Q: How can a small protein grip a surface where oily side chains lie among acidic ones? It has to cover the former without stranding the charges of the latter. That is the problem on this RelE/ParE family toxin, from a type II toxin-antitoxin system of an unclassified Endozoicomonas.

The target sequence is: MQVIWEIRAEQDLVEYQDYIHQFNPEASIQVVDRIFARLDTLVDQPLTGKPGRIHGTREFAIPDLPWTLIYRMQEVNLIVVVLHHRRKKPFTE

The starting minibinder is: QEEEEEEEGAAATAARRRRMRKRWLKRFKRVAEEARETGDIPTMRLVAKIGKPLLAVVRKEEEEEPDEEVEELIEELEEYLELIEEDLQ

Predicted structure:
């Protein structure tokens, strides 16, 4: 089973990595590593996530991180649709 | 001696950091290789985009605490990222 990142999820990861990098460059490395490590585990057991709010998706909350992987399965692919953050980002709006 | 305790704490932290860099380099390289071998353009694009700034951090830390294995991994990953960028062009 192969992991595919849709554009929205790709942008989410880039934004989160970029944000963390500004404050703690070492932490940004570790966060990316943990996300990919969880995807490896999820590929092995794709039903570990729960059925998602969006029809046809599943949700997997990443332990100890404020992110949830929202994904779906298509043939032999696990497609990451959204990397959702629990709104821990400071609001300056 | 208190100076020795502080030095040992710093040395342990540095060793842990070096181990984490090696693990990250190896995993990230594996992700990049698999994406390229399977023709996964979105993953290749993601790897190229986030890999360069993160690799710059690793390289800066390696300059301060040189390690032959880390330097070799950095060079291998840099070459592989260049190959991915050429494929994406």
């Amino acid at each position: 089973m192969q992991v595919i990142w849709e554009i929205r999820a790709e942008q989410d990861l880039v934004e989160y990595q970029d944000y963390i990098h500004q404050f703690n460059p070492e932490a940004s490395i570790q966060v990316v590593d943990r996300i990919f490590a969880r995807l490896d585990t999820l590929v092995d057991q794709p039903l570990t996530g729960k059925p998602g709010r969006i029809h046809g998706t599943r949700e997997f909350a990443i332990p100890d991180l404020p992110w949830t992987l929202i994904y779906r399965m298509q043939e032999v692919n696990l497609i990451v649709v959204v990397l959702h953050h629990r709104r821990k980002k400071p609001f300056t709006e | 001696q208190e100076e020795e305790e502080e030095e040992e704490g710093a040395a342990a932290t540095a060793a842990r950091r070096r181990r984490m860099r090696k693990r990250w380099l190896k995993r990230f390289k594996r992700v990049a290789e698999e994406a390229r071998e399977t023709g996964d353009i979105p993953t290749m694009r993601l790897v190229a985009k986030i890999g360069k700034p993160l690799l710059a951090v690793v390289r800066k830390e390696e300059e301060e605490e040189p390690d032959e294995e880390v330097e070799e991994l950095i060079e291998e990953l840099e070459e592989y990222l260049e190959l991915i960028e050429e494929d994406l062009q």

A: The site is mostly helical, with a strand alongside, and the binder meets it with two helices. All structures and binding changes here are computed predictions, not experimental observations.

Q: What does the binder mutation p.Leu54Asn do? Leu54, in the second helix, lies against target Gln17, Ser28, Ile29 and Val32.

A: It is predicted to destabilize the complex, and no reliable pose emerges. A polar amide is probably a poor substitute for leucine beside Ile29 and Val32.

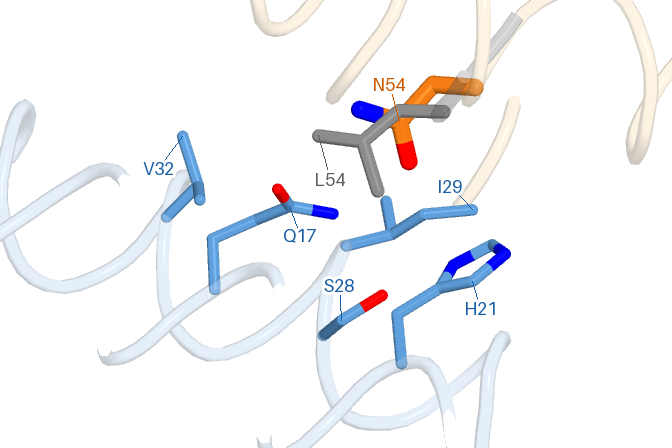
The p.Leu54Asn site near target Gln17, Ile29 and Val32, with the old side chain gray, the new one orange and target residues blue. The close-ups each come from a single predicted structure, whose polar contacts are dashed; a bond that most other predictions lack is treated as absent in the text.

Q: And p.Glu65Asp, at a loop residue with no steady target contact?

A: Predicted affinity decreases, and the binder's placement becomes uncertain. The contacts do not explain why.

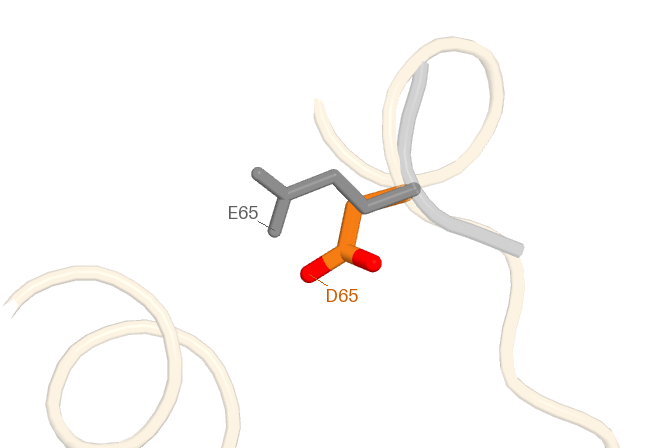
The p.Glu65Asp site, with no target residue close enough to draw.

Q: Take p.Ile50Met, p.Leu54Lys and p.Glu61Gln together. Ile50 touches target Val14, Val32 and Phe36, Leu54 covers target Ile29 and its neighbors, and Glu61 sits near the like charge of target Glu26.

A: This design is a poorer predicted binder, with no dependable pose. Lysine on a nonpolar patch may cost more than easing the repulsion gains, but the effects cannot be separated.

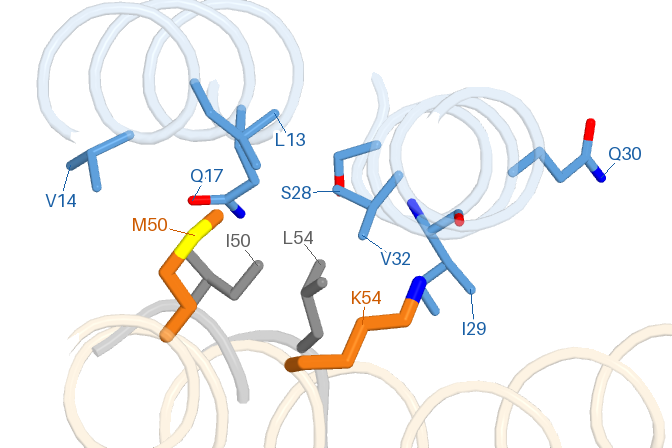
The p.Leu54Lys and p.Ile50Met sites with target Val14, Gln17, Ile29 and Val32.

Q: What about p.Arg27Lys, p.Ile50Thr and p.Leu54Phe? Arg27, in the first helix, forms salt bridges with target Asp33 and Asp40 and rests on target Phe36 and Ala37. The other two cover the patch around target Val32.

A: The modelled interface deteriorates, leaving the pose unresolved. Lysine keeps the charge but lacks arginine's broad hydrogen-bonding group, and the other mutations reshape the packing. Any of them could be responsible.

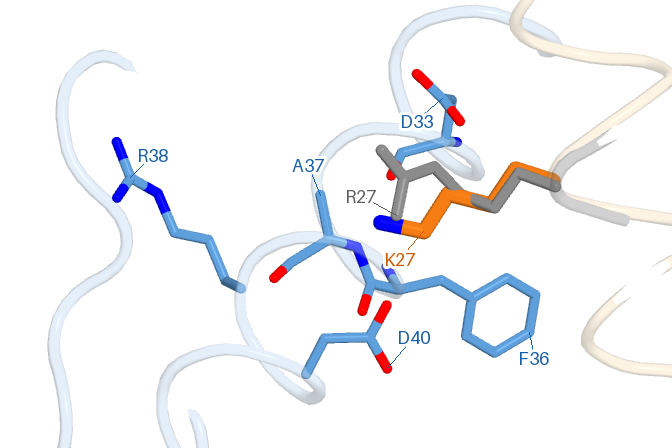
The p.Arg27Lys site with target Asp33, Phe36, Ala37 and Asp40.

Q: Suppose the design carries p.Arg17Phe, p.Ile50Met and p.Glu61Leu. Binder Arg17 forms a salt bridge with target Glu26, Glu61 is near that same acid, and Ile50 touches target Val14, Val32 and Phe36.

A: The set is computed to be unfavorable and gives no trustworthy pose. Glu26 would lose a partner and gain oily neighbors, though the methionine may also contribute.

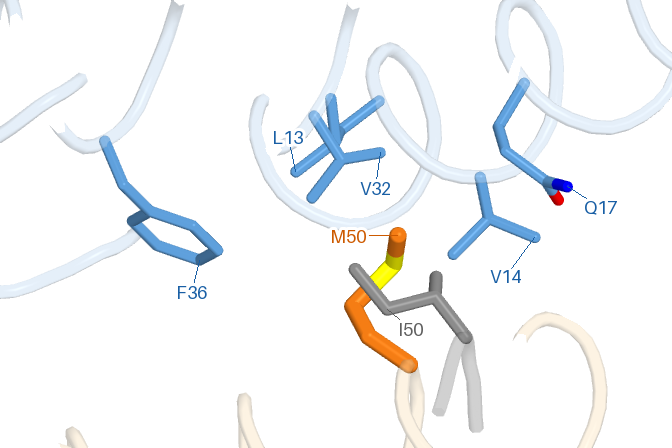
The p.Ile50Met site with target Leu13, Val14, Val32 and Phe36.

Q: How do p.Arg27Gln, p.Asp40Glu and p.Leu54Pro fare? Arg27 pairs with the target aspartates, the binder's own Asp40 grazes target Val3 and Ile4 from a loop, and Leu54 meets target Ile29 and Val32.

A: Predicted affinity falls, with no clear docking position. Glutamine cannot form salt bridges and proline tends to break helices, so there is more than one plausible cause.

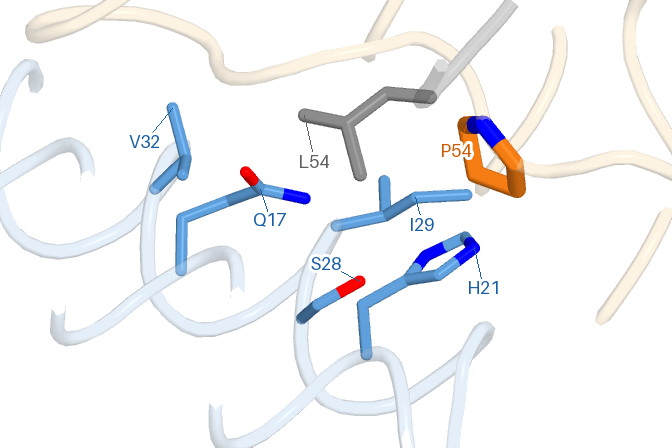
The p.Leu54Pro site with target Gln17, Ser28, Ile29 and Val32.

Q: Consider p.Arg27Glu, p.Leu46Asn and p.Leu54Phe. Arg27 and Leu54 have those same contacts, while Leu46 lies against target Trp5, Glu10 and Leu13, with a backbone hydrogen bond to Glu10.

A: They are predicted to destabilize the complex, and the pose is in doubt. An acid facing aspartates and an amide facing nonpolar groups both look costly, though neither is isolated.

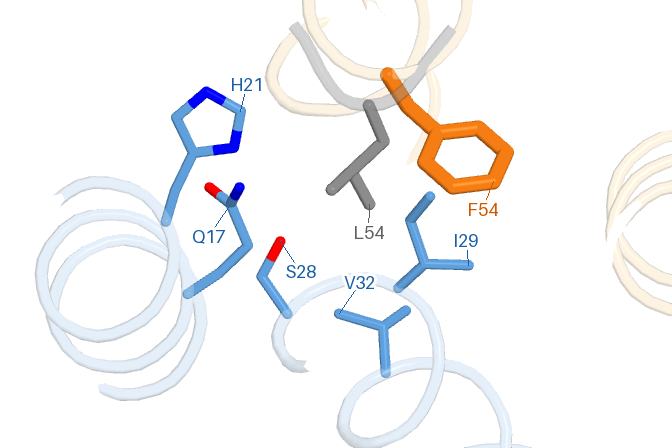
The p.Leu54Phe site with target Gln17, His21, Ile29 and Val32.

Q: What of p.Arg45Gln alone? Arg45, in the second helix, only brushes target Glu10.

A: It makes a poorer predicted binder whose placement is unsure. So faint a contact does little to explain the result.

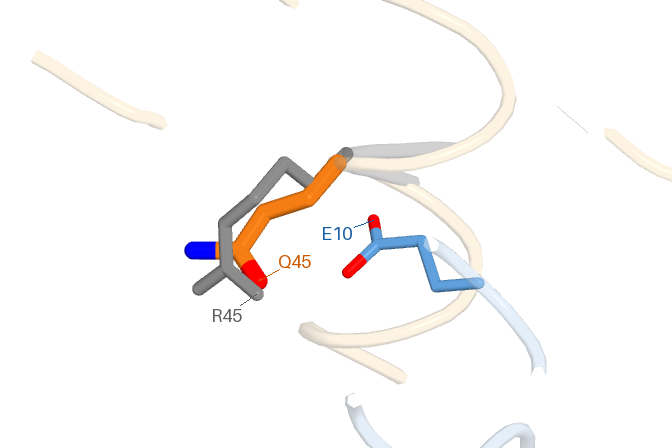
The p.Arg45Gln site with target Glu10.

Q: And p.Val57Leu, where the valine sits against target Pro25 and Ile29?

A: The mutation is computed to be unfavorable, without a credible pose. Leucine's extra reach may crowd this spot. The starting design remains the running best.

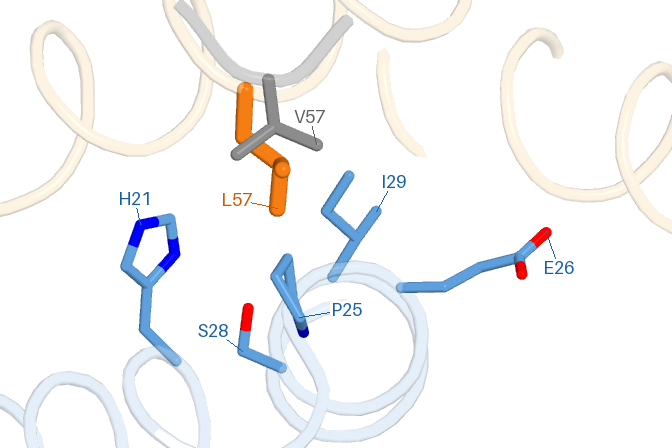
The p.Val57Leu site with target Pro25, Glu26 and Ile29.

Q: What happens with p.Thr43Gly? Thr43, early in the second helix, lightly touches target Val3, Ile4 and Trp5.

A: Predicted affinity increases greatly, and this design becomes the running best. Gly43 only skims Trp5, but binder Glu34 and Asp40 gain hydrogen bonds to the backbone of target Val3 and Trp5, respectively. Binder Phe28 reaches target Val32, while Arg17 stops packing against target Glu26. Removing the side chain probably lets the binder settle against the target's strand, whose backbone offers hydrogen-bond partners.

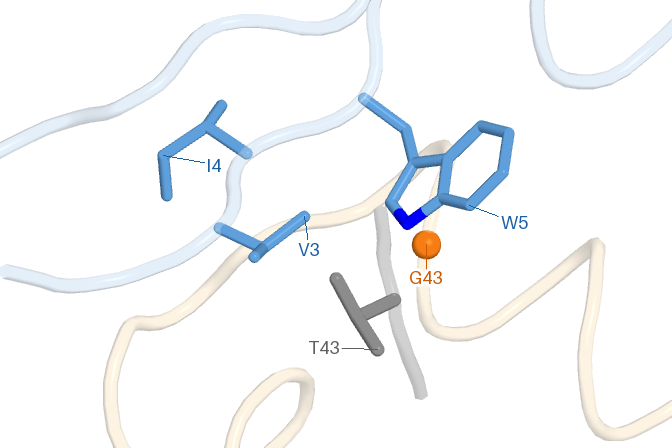
The p.Thr43Gly site with target Val3, Ile4 and Trp5.

Q: With Gly43 in place, what do p.Leu46Glu, p.Lys49Met and p.Ile50Thr do? Leu46 touches target Trp5 and Leu13, Lys49 pairs with target Glu10 and rests on Val14, and Ile50 meets target Val14, Gln17 and Val32.

A: The modelled interface deteriorates sharply, and no firm pose remains. Making the nonpolar face of this helix polar is a likely cause, though a salt bridge is removed too.

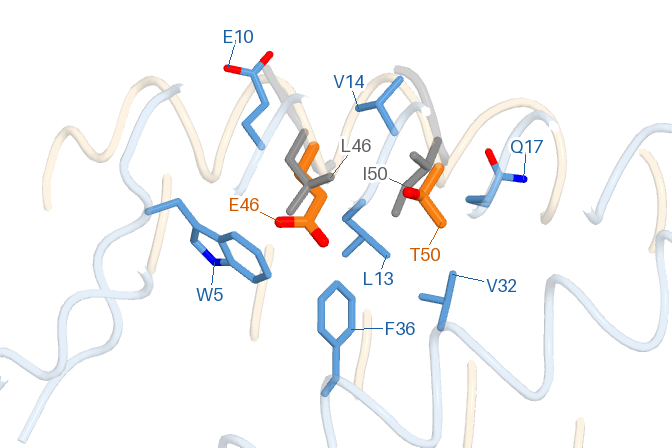
The p.Leu46Glu and p.Ile50Thr sites with target Trp5, Leu13, Val14 and Val32.

Q: How about p.Arg27Asn, p.Thr38Trp and p.Gly43Met? Arg27 still bridges target Asp33 and Asp40, Thr38 touches target Gln2, and Gly43 skims target Trp5.

A: This is a far poorer predicted binder, with an undetermined pose. Added bulk may push it off the strand, and asparagine cannot replace arginine's charge. Their shares are unknown.

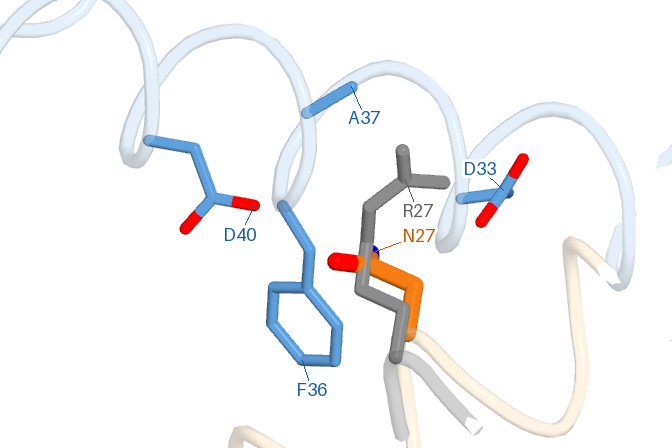
The p.Arg27Asn site with target Asp33, Phe36, Ala37 and Asp40.

Q: Take p.Trp24Ile, p.Glu34Val and p.Asp40Asn. Trp24 lies on target Ile29 and Asp33 and hydrogen-bonds to the Ile29 backbone. Glu34 touches target Gln2 and bonds to the Val3 backbone. Binder Asp40 touches target Ile4 and bonds to the Trp5 backbone.

A: Together they are predicted to stabilize the complex, and all are carried into the new running best. Ile24 keeps only the Asp33 contact, Val34 only the Gln2 contact, and Asn40 retains what aspartate had. Binder Thr38 shifts from target Gln2 to Ile4, Ile50 gains target Leu13, and Val57 gains target Glu26, while Phe28 and Leu54 lose target Val32 and Gln17, respectively. Shedding negative charge near an acidic surface may help, as may a smaller residue at 24, but no single mutation can be credited.

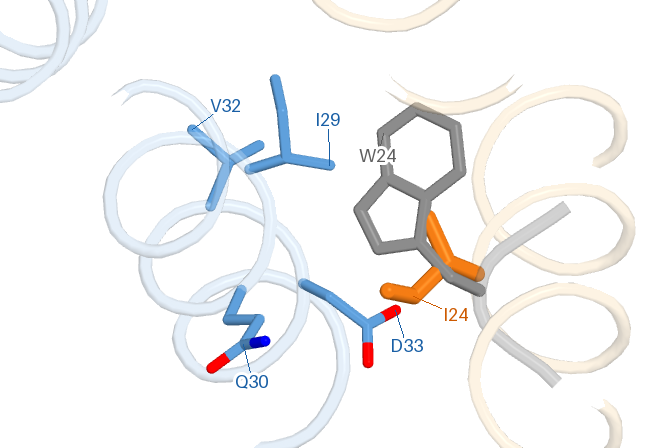
The p.Trp24Ile site with target Ile29, Gln30, Val32 and Asp33.

Q: What follows from p.Phe28Val, p.Lys49His and p.Ile50Gln? Phe28 lies against target Phe36, Lys49 contacts target Glu10 and Val14, and Ile50 touches target Leu13, Val14, Gln17 and Val32.

A: Predicted affinity decreases. Val28 has no steady contact, and His49 gives up the Glu10 salt bridge while hydrogen-bonding to target Gln17 and Asp18. Gln50 bonds to Gln17 and the target's Ile29 backbone but leaves Leu13 and Val14. The new polar contacts, including a salt bridge from binder Arg21 to target Glu26, apparently fail to repay the lost packing.

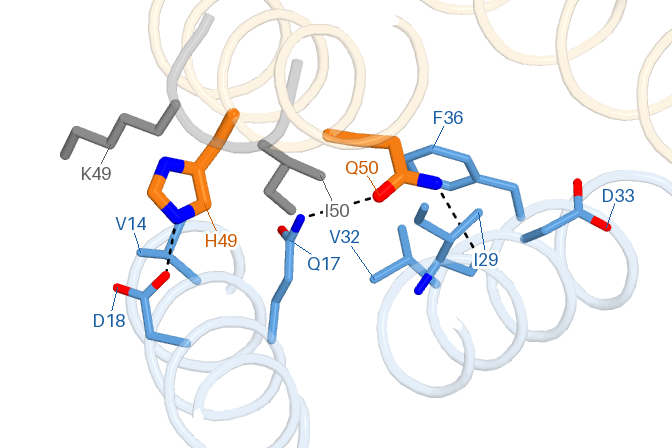
The p.Ile50Gln and p.Lys49His sites with target Val14, Gln17, Asp18 and Ile29.

Q: And p.Arg27Asp by itself? The arginine rests on target Phe36 and Ala37 and pairs with target Asp33 and Asp40.

A: It is computed to be strongly unfavorable, and the pose becomes unreliable. This design isolates position 27, where a short acid presumably trades attraction for repulsion and loses the packing as well.

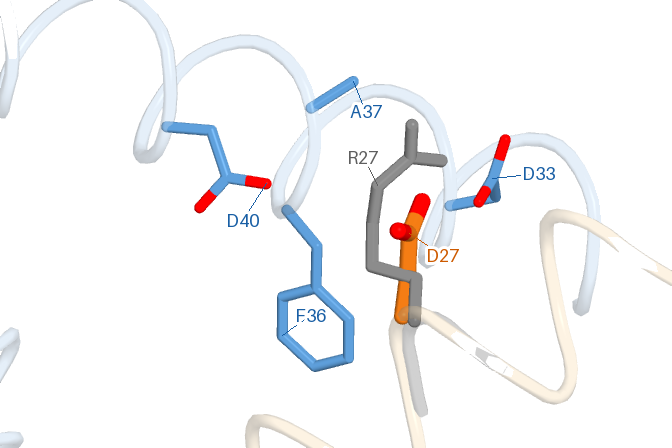
The p.Arg27Asp site with target Asp33, Phe36, Ala37 and Asp40.

Q: What about p.Arg45Tyr? In the running best, Arg45 lies against target Glu10 and forms a salt bridge with it.

A: Predicted affinity is essentially unchanged, so the running best keeps arginine. Tyr45 preserves the packing without the charge, suggesting that this salt bridge is dispensable here, perhaps because binder Lys49 also pairs with Glu10.

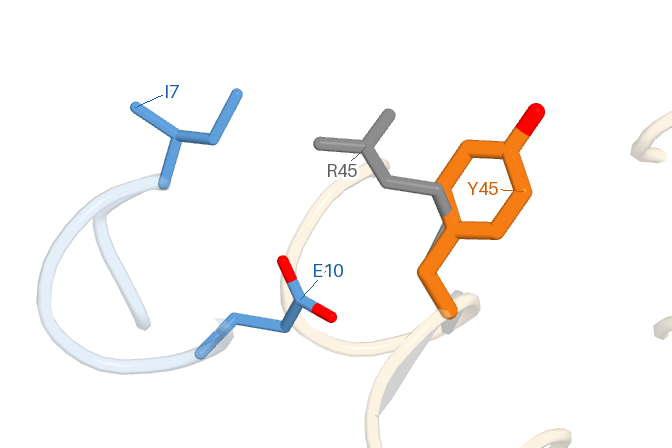
The p.Arg45Tyr site with target Ile7 and Glu10.

Q: Consider p.Arg27Met, p.Pro42Leu and p.Val57Ile. Arg27 engages the target aspartates, Pro42 nestles against target Trp5, Glu6 and Ile7, and Val57 touches target Pro25, Glu26 and Ile29.

A: They are predicted to destabilize the complex severely, with no convincing pose. Methionine offers length without charge, and the larger residues may crowd their sites. The cause cannot be narrowed further.

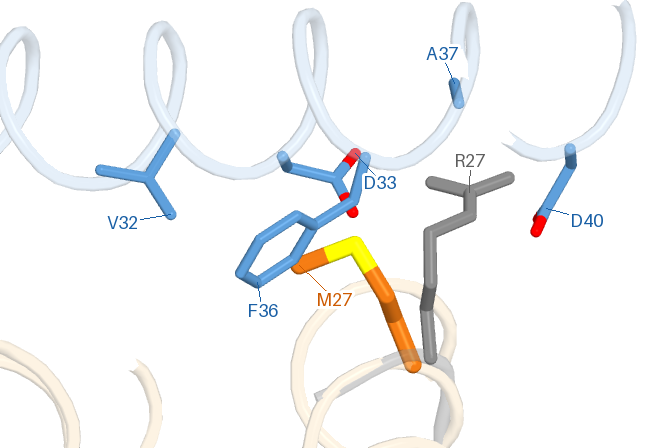
The p.Arg27Met site with target Asp33, Phe36, Ala37 and Asp40.

Q: What does p.Lys49Ile do, given lysine's salt bridge to target Glu10 and its contact with target Val14?

A: The modelled interface holds about level, and the mutation is not kept. Ile49 still covers Val14, and binder Pro42 gains contact with Glu10. Packing may be enough here while binder Arg45 is available to the acid.

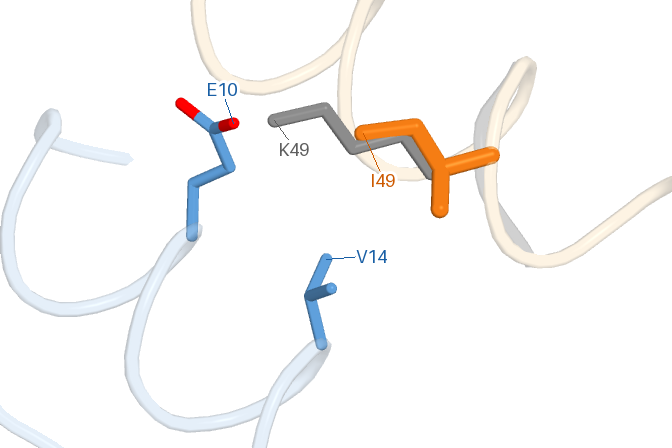
The p.Lys49Ile site with target Glu10 and Val14.

Q: And p.Ile24Tyr, p.Arg27His and p.Ile50Phe? Ile24 touches target Asp33, Arg27 bridges target Asp33 and Asp40, and Ile50 spans target Leu13, Val14, Gln17 and Val32.

A: Predicted affinity drops steeply. Tyr24 spreads over target Ile29, Val32, Asp33 and Phe36, but His27 keeps only a contact with target Ala37 and a hydrogen bond to target Asp40. Phe50 loses Val32, binder Lys49 switches from target Glu10 to Asp18, and Val57 leaves target Pro25 and Glu26. The lost salt bridges and a shift forced by bulky rings could both contribute.

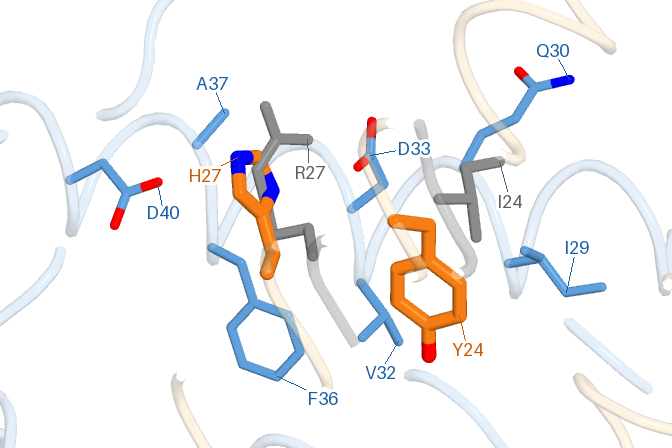
The p.Arg27His and p.Ile24Tyr sites with target Ile29, Asp33, Phe36 and Asp40.

Q: Which design is best overall?

A: The one carrying p.Trp24Ile, p.Glu34Val, p.Asp40Asn and p.Thr43Gly. It is a far better predicted binder than the start, and its interface is modelled with confidence.

Its sequence is: QEEEEEEEGAAATAARRRRMRKRILKRFKRVAEVARETGNIPGMRLVAKIGKPLLAVVRKEEEEEPDEEVEELIEELEEYLELIEEDLQ

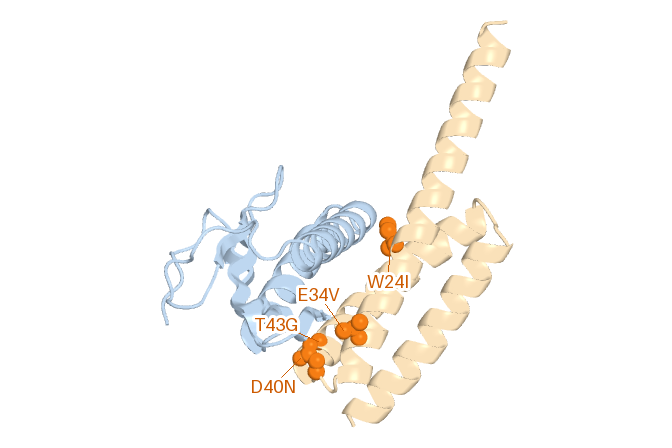
The whole final complex, with the target pale blue, the binder pale orange and side chains that differ from the start as orange spheres.

Q: What does this target want from a binder?

A: The predictions favor positive charge facing target Asp33 and Asp40, supplied by binder Arg27 with Arg23 and Arg30 alongside. Every design that replaces Arg27 is a poorer predicted binder, although only aspartate is tried alone.

They also favor nonpolar cover: binder Phe28 and Val31 on target Phe36, and Leu46, Ile50, Leu54 and Val57 along target Trp5, Leu13, Val14, Val32 and Ile29. At the target's strand, they favor glycine at binder position 43, with Asn40 bonding to the backbone. Ile24 and Val34 come with Asn40 as a group. Positions 45 and 49 each tolerate a bulky uncharged residue in the improved design.

They argue against an acid at 27, polar residues on the nonpolar face and extra bulk at 43 or 57. More hydrogen bonds alone do not ensure a better predicted binder.